Interviewer: What kind of surface does this binder cover?

Designer: A patch of strands, loops and a little helix on a LytTR family transcriptional regulator from Emticicia, where tryptophan, tyrosine and leucine side chains lie among polar and charged ones. The binder is a helical minibinder of 89 residues. Every structure and binding outcome here is computed, not measured.

Interviewer: The target's sequence is: MTLLPNESLGFPCDFTESLRLNSKNQINTDDIVYLQSDWNYTNVHTIDNRIILSSFTLKILEKRIFDKAFIRINRGSLVNIKHIATIKDNGRGGEATMQNGSILPISRRKLNMVKKVFETTN

The starting binder's sequence is: MSRAVRRVRRLLLDRLRAGRPDLEAFDYLDVVERVDRMPSPEEARRFYRRYLREGVRKLDDYIAAQDDPEFRRALRAERRFVREVLANL

The predicted pose of the binder on its target:
Amino acid sequence: MTLLPNESLGFPCDFTESLRLNSKNQINTDDIVYLQSDWNYTNVHTIDNRIILSSFTLKILEKRIFDKAFIRINRGSLVNIKHIATIKDNGRGGEATMQNGSILPISRRKLNMVKKVFETTN
Amino acid sequence: MSRAVRRVRRLLLDRLRAGRPDLEAFDYLDVVERVDRMPSPEEARRFYRRYLREGVRKLDDYIAAQDDPEFRRALRAERRFVREVLANL
Repeated sequence: MTLLPNESLGFPCDFTESLRLNSKNQINTDDIVYLQSDWNYTNVHTIDNRIILSSFTLKILEKRIFDKAFIRINRGSLVNIKHIATIKDNGRGGEATMQNGSILPISRRKLNMVKKVFETTN
Repeated sequence: MSRAVRRVRRLLLDRLRAGRPDLEAFDYLDVVERVDRMPSPEEARRFYRRYLREGVRKLDDYIAAQDDPEFRRALRAERRFVREVLANL
């Protein structure tokens, strides 16, 4: 896959990745705030505050997302670090406040790596 | 040991292999592998029963929330399957 130049009208400004969520929905991964497992399905939370149900598990979707900005913060949540507003250390792990207002727990084992990636990106 | 647990295991794995071409099947492999590591058949049976009952409840909620007729139909088919498997326990 080749990145296109970001110089002219009529060409994409940057490379974007698309992800199939179910038989009806395909979405640009930049529009995903986070993915959250729910039993055998995944709830996909979007920047426009929609929740799209995916028939794929979080494990499957994680393997299909190639953007390195997506990081697992606990057993059931995969977040787009580009849409993290703040990270808070609460002594037992952490909390990520997403730009849509959602607050997600960061497991103790993941906290240092998540903080490092967030600081490097922002 | 429970023949029921072996039958449930087989049904879940067969469902995975029979998944739809456009969607990856509902991934029962992780739950099967987890239950296979349990020390007793009774623990396995209790876990499968609890897992499948939760699945029916979740599918009820998803069906109620979904407005696409084809996706709702697929979810109803999956709920029917989960109920059928649960009936073995």

How do they meet?

Designer: Binder helix 3 lies against target D38, W39 and Y41, and helix 4 covers the area around target L53. Binder D30, in helix 2, forms a salt bridge with target K59. Each step makes one replacement in the best binder so far, called the reference.

Interviewer: Rank L75D against the starting design: which binds more strongly?

Designer: The starting design is predicted to, by far. In helix 4, binder L75 rests against target Y41 and L53. With aspartate there, the binder has no reliable modelled placement. The likely cost is putting a negative charge against a largely nonpolar surface, where it sheds water without compensation.

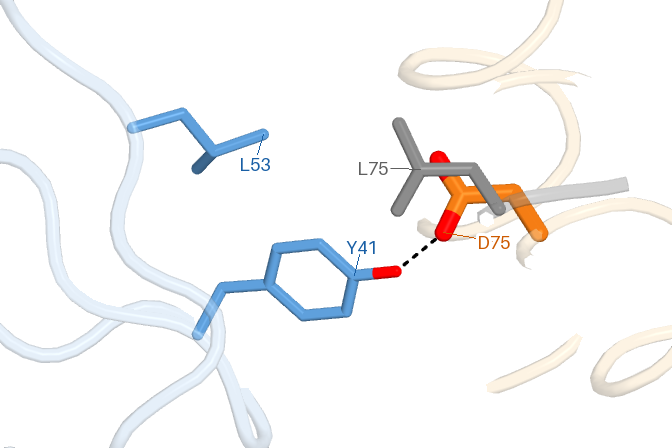
L75D beside target Y41 and L53, with the old side chain in gray, the new one in orange and the target's residues in blue. The close-ups each come from a single predicted structure, whose polar contacts are dashed; the text counts only contacts that most of the models share.

Interviewer: Is G55A an upgrade?

Designer: No, a predicted downgrade. Binder G55, in helix 3, only grazes target W39, and the alanine variant cannot be positioned with confidence. Alanine usually suits a helix better than glycine does, so the trouble may be a lack of room for even a methyl group.

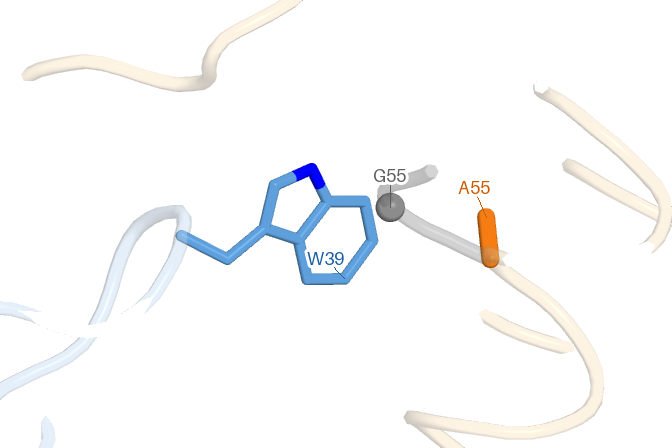
G55A shown with target W39.

Interviewer: Verdict on Y51M?

Designer: Strongly detrimental in the prediction. Binder Y51, also in helix 3, lies against target W39 and makes a backbone hydrogen bond to it. Methionine leaves the binding arrangement uncertain. It is hydrophobic, but its flexible chain probably substitutes poorly for a broad, rigid ring.

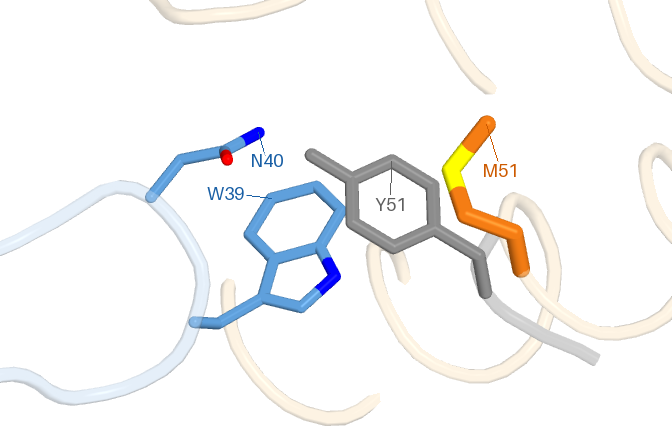
Y51M beside target W39 and N40.

Interviewer: Which binds more strongly, G55F or the reference?

Designer: The reference is expected to. Phenylalanine might seem a way to extend glycine's slight contact with target W39, yet no dependable complex emerges. Since both a small and a large side chain fare worse, this spot on helix 3 probably needs to stay clear.

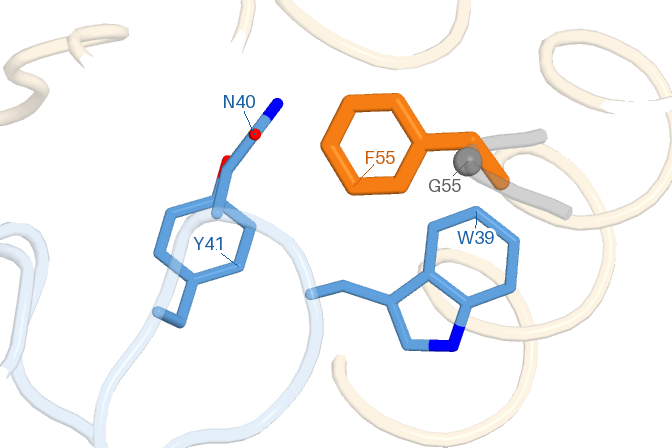
G55F with target W39, N40 and Y41.

Interviewer: Is Y51I an upgrade?

Designer: No, a large computed downgrade. Tyrosine's contacts with target W39 give way to a complex too uncertain to read. Isoleucine branches close to the backbone and lacks a flat face, which again suggests that being hydrophobic is not enough here.

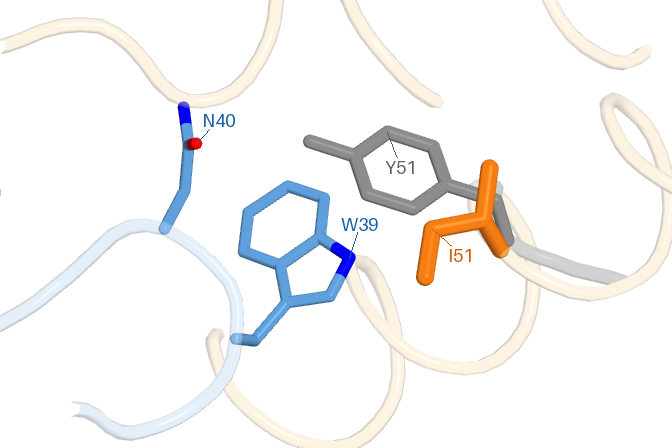
Y51I laid onto the earlier design's pose, with target W39 and N40.

Interviewer: What is the verdict on F26N?

Designer: Beneficial, as modelled. In the loop before helix 2, binder F26 leans on target Y41. Asparagine instead sits against target N40 and hydrogen-bonds to it, while binder D27 gains a backbone hydrogen bond to the same residue. A smaller, polar side chain may let the loop settle against that amide. F26N is carried forward in the new reference.

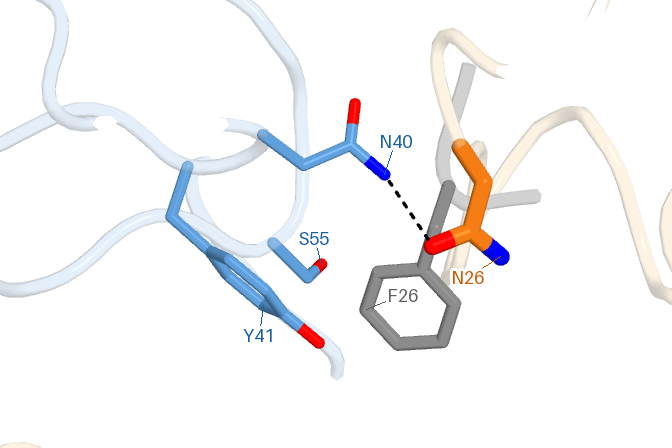
F26N with target N40, Y41 and S55.

Interviewer: How does Y62L rank against that reference?

Designer: The reference is predicted to bind far more strongly. From helix 3, binder Y62 touches target D38, Y41 and L53, and hydrogen-bonds to both the side chain and backbone of D38. Leucine keeps only the Y41 and L53 contacts. Elsewhere, binder Y28 and V82 meet target W39, but binder E54 leaves it and binder D27 loses its bond to target N40. The missing hydroxyl is probably a large part of the cost.

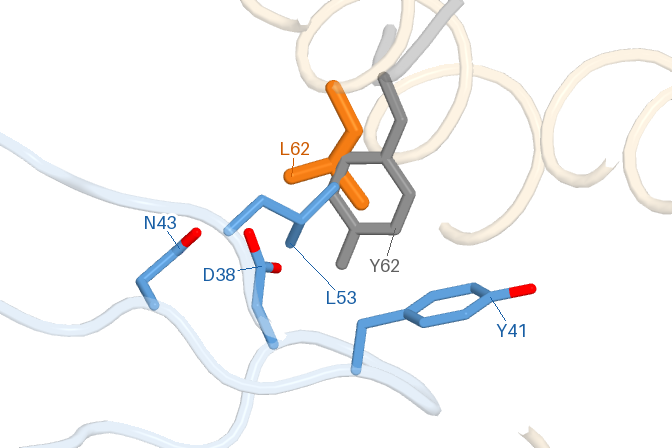
Y62L among target D38, Y41, N43 and L53.

Interviewer: Does L59F count as an upgrade?

Designer: No, the prediction is a downgrade. Binder L59, in helix 3, nestles against target W39 and Y41. Phenylalanine touches both too, and binder E24 gains contact with target F56, so the contacts don't explain the result. The larger ring may simply fit less comfortably.

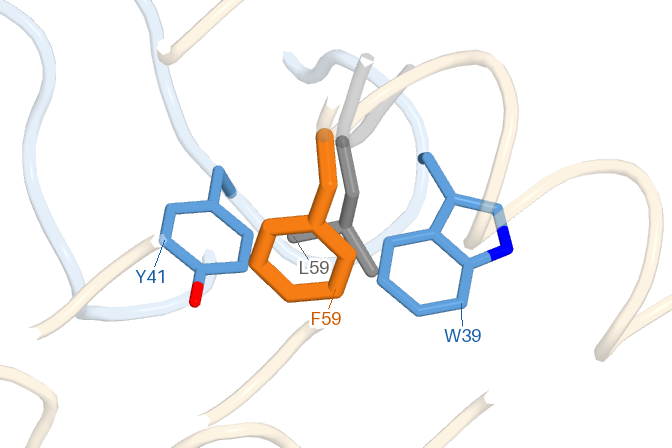
L59F beside target W39 and Y41.

Interviewer: Your verdict on D27G?

Designer: Predicted to be beneficial. At the start of helix 2, binder D27 has a backbone hydrogen bond to target N40, whereas glycine only brushes target N40 and T57. Binder N26 also loses its bond to N40, and binder A25 leaves target F56. In exchange, binder Y28 settles against N40 and binder Y51 hydrogen-bonds to it. Glycine's flexibility may permit this rearrangement. The reference now carries F26N and D27G.

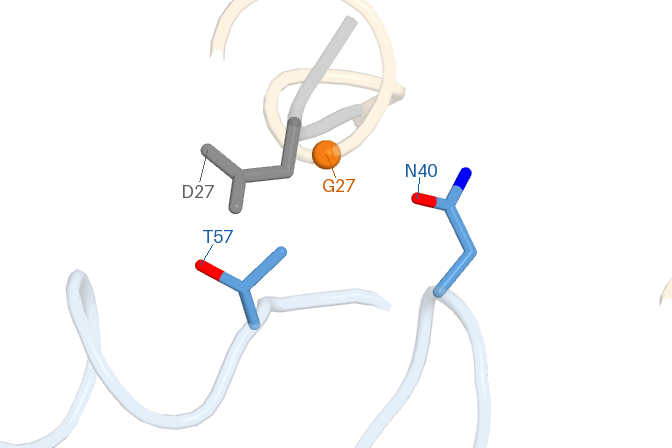
D27G with target N40 and T57.

Interviewer: Rank Y51L against the reference.

Designer: The reference has the stronger computed binding. Leucine preserves the backbone hydrogen bond to target W39, but gives up tyrosine's packing there and its hydrogen bond to target N40. Binder Y28 also comes away from N40. Tyrosine's ring and its polar tip both seem to be useful.

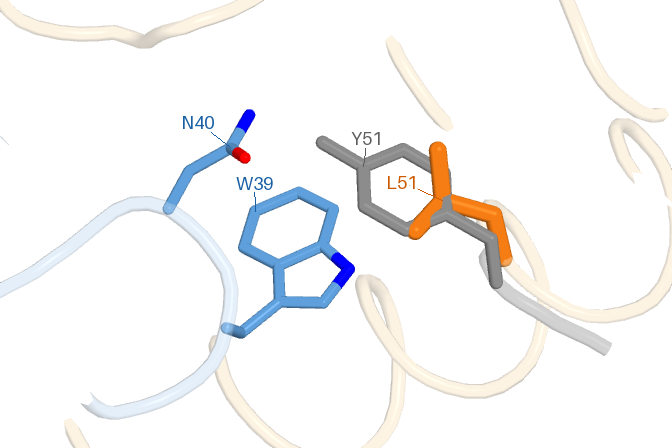
Y51L next to target W39 and N40.

Interviewer: Is L75Y an upgrade?

Designer: No, more of a predicted sidegrade, so leucine stays. Tyrosine keeps the contact with target L53 but not with target Y41. Binder F71 moves from L53 to target K24, and binder Y28 reaches target W39. Set beside the aspartate result, this suggests that the position tolerates extra bulk if it offers a nonpolar surface.

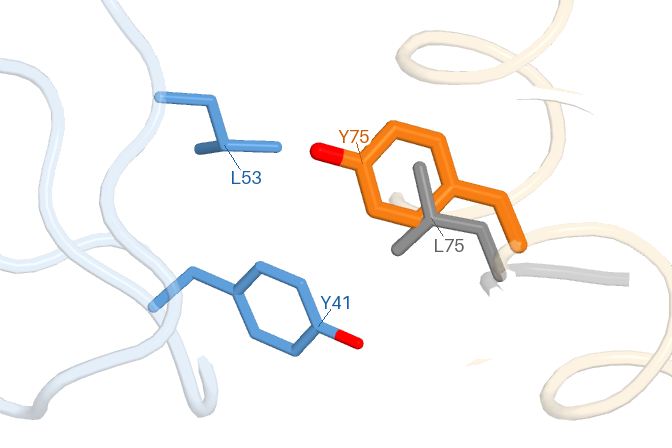
L75Y beside target Y41 and L53.

Interviewer: Verdict on Y62H?

Designer: Detrimental, by the prediction. Histidine still hydrogen-bonds to target D38 and touches target L53, but loses the bond to D38's backbone and the packing against D38 and target Y41. The shorter polar ring apparently does only part of tyrosine's job, as leucine does another part.

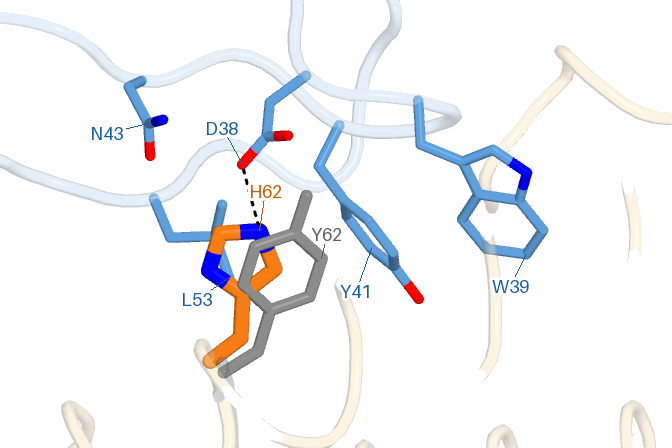
Y62H among target D38, W39, Y41, N43 and L53.

Interviewer: Between N26G and the reference, which binds more strongly?

Designer: Neither; they look equivalent as modelled, and asparagine stays. In this reference, binder N26 rests on target I60. Glycine merely skims target T57 and I60, while binder D22 gains a backbone hydrogen bond to target S55. The earlier benefit at this position may therefore owe something to removing phenylalanine, though the neighboring residue has changed since.

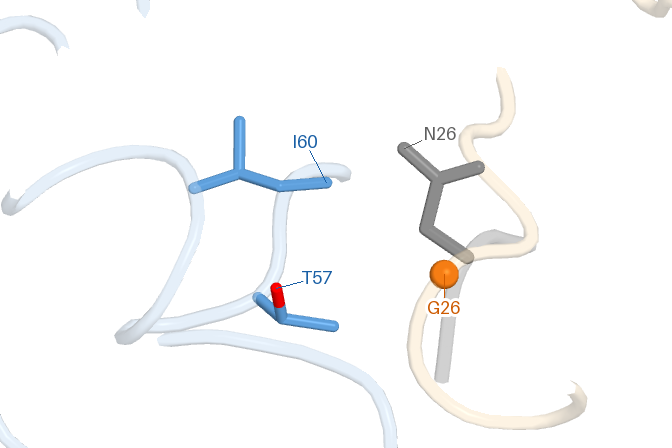
N26G with target T57 and I60.

Interviewer: Would F71E be an upgrade?

Designer: No, a computed sidegrade, and it isn't kept. In helix 4, binder F71 lies against target N22 and L53. Glutamate instead meets target K24, as does binder E70. An acidic side chain near lysine plausibly offsets the lost packing, so an aromatic ring seems dispensable here.

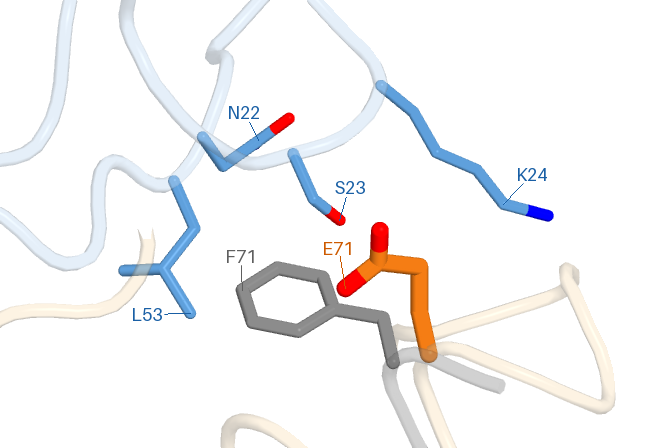
F71E with target N22, S23, K24 and L53.

Interviewer: What's the verdict on L23F?

Designer: Neutral for predicted binding, leaving the reference unchanged. Binder L23, in the loop, touches target Y41. Phenylalanine keeps that contact and reaches target S55, to which binder D22 gains a backbone hydrogen bond. Added contacts evidently need not bring a net benefit.

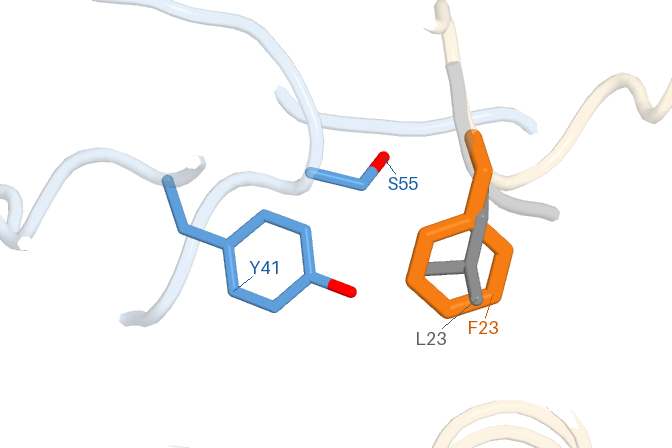
L23F beside target Y41 and S55.

Interviewer: How does E78W rank against the reference?

Designer: The reference is expected to bind more strongly. At this helix 4 position, both glutamate and tryptophan scarcely reach target Y41. Binder D22 gains a backbone hydrogen bond to target S55, and binder L23 meets target S23. However, target W39 loses its backbone hydrogen bond with binder Y51 and its contact with binder L59, and binder K58 no longer packs against target D38. The bulky ring may nudge helix 3 out of its seat.

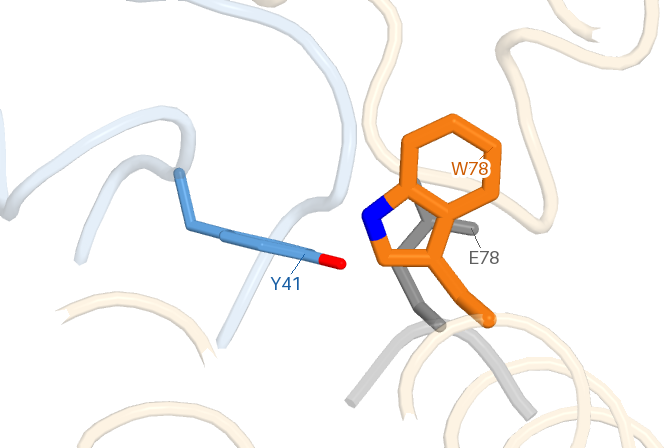
E78W shown with target Y41.

Interviewer: Is Y51Q an upgrade?

Designer: No, a large predicted downgrade. Where tyrosine engages target W39 and N40, glutamine holds no consistent contact, and the binder shifts position. Binder Y28 comes onto W39 as binder E54 leaves it. Glutamine can form hydrogen bonds, but without the ring that ability seems insufficient.

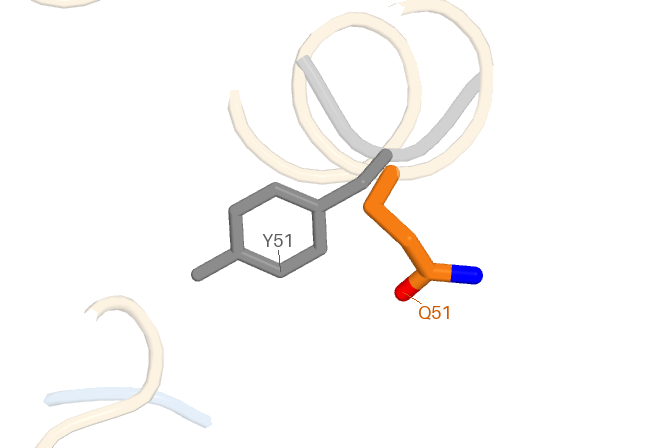
Y51Q, with the old binder laid onto the new pose.

Interviewer: Verdict on D22E?

Designer: Neutral in the prediction, so aspartate remains. In the loop, binder D22 sits against target S23 and hydrogen-bonds to it. The longer glutamate only grazes target N22 and S23, and binder L59 loses contact with target Y41. That hydrogen bond appears to contribute little overall.

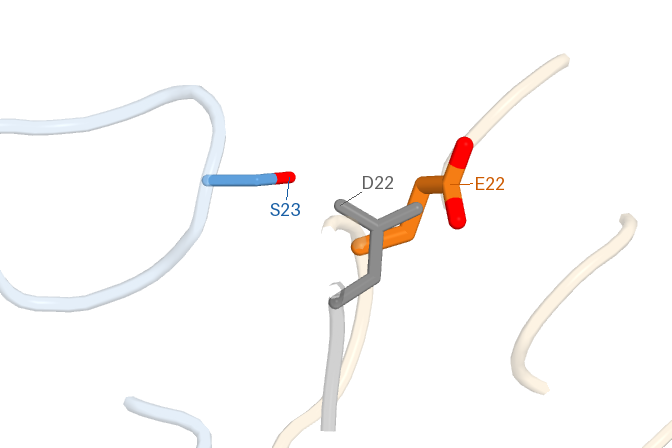
D22E beside target S23.

Interviewer: Rank F71R against the reference: which binds more strongly?

Designer: The variant is predicted to, and F71R is kept. Phenylalanine touches target N22 and L53, while arginine lies along target N22 and K24 and hydrogen-bonds to the backbone of L53. Binder G27 gains a backbone hydrogen bond to target N40, and binder E70 meets target K24. Glutamate at this position also brings the K24 contacts without a benefit, so the difference may lie in arginine's long reach and its ability to donate a hydrogen bond.

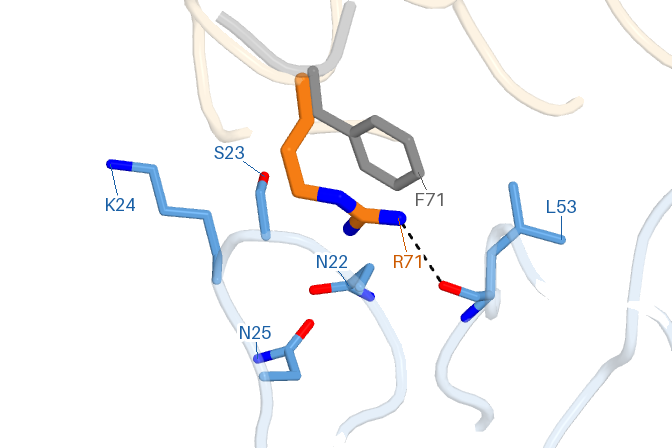
F71R among target N22, S23, K24, N25 and L53.

Interviewer: Which design comes out best overall?

Designer: The one carrying F26N, D27G and F71R. Its predicted binding is far better than the starting design's, and its interface is modelled with confidence.

Its sequence is: MSRAVRRVRRLLLDRLRAGRPDLEANGYLDVVERVDRMPSPEEARRFYRRYLREGVRKLDDYIAAQDDPERRRALRAERRFVREVLANL

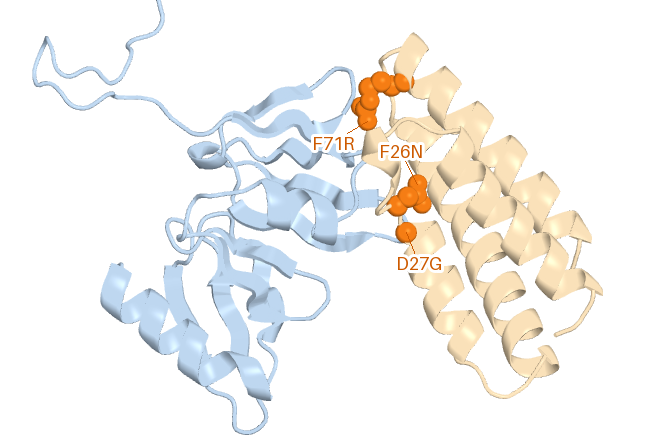
The whole final complex, with the target in pale blue, the binder in pale orange and the side chains that differ from the start as orange spheres.

Interviewer: So what does this target want from a binder?

Designer: The predictions favor a closely fitted helix 3 with tyrosines at binder positions 51 and 62, each combining a ring for packing with hydrogen bonding. Y51 serves target W39 and N40, and Y62 serves target D38, Y41 and L53. They also favor glycine at binder position 55, leucine at 59 against the target's aromatic rings, and leucine or tyrosine at 75 over target L53.

Around that core, they favor small residues at binder positions 26 and 27, near target N40, and arginine at 71, reaching the backbone of target L53. Modelled salt bridges join binder D30 to target K59, binder K58 to target D38, and binder D68 and E70 to target K24, though no step tests them directly.

The changes to avoid in the binder, on these predictions, are trading either key tyrosine for an aliphatic or smaller polar side chain, placing a negative charge at 75, and adding bulk at 55, 59 or 78.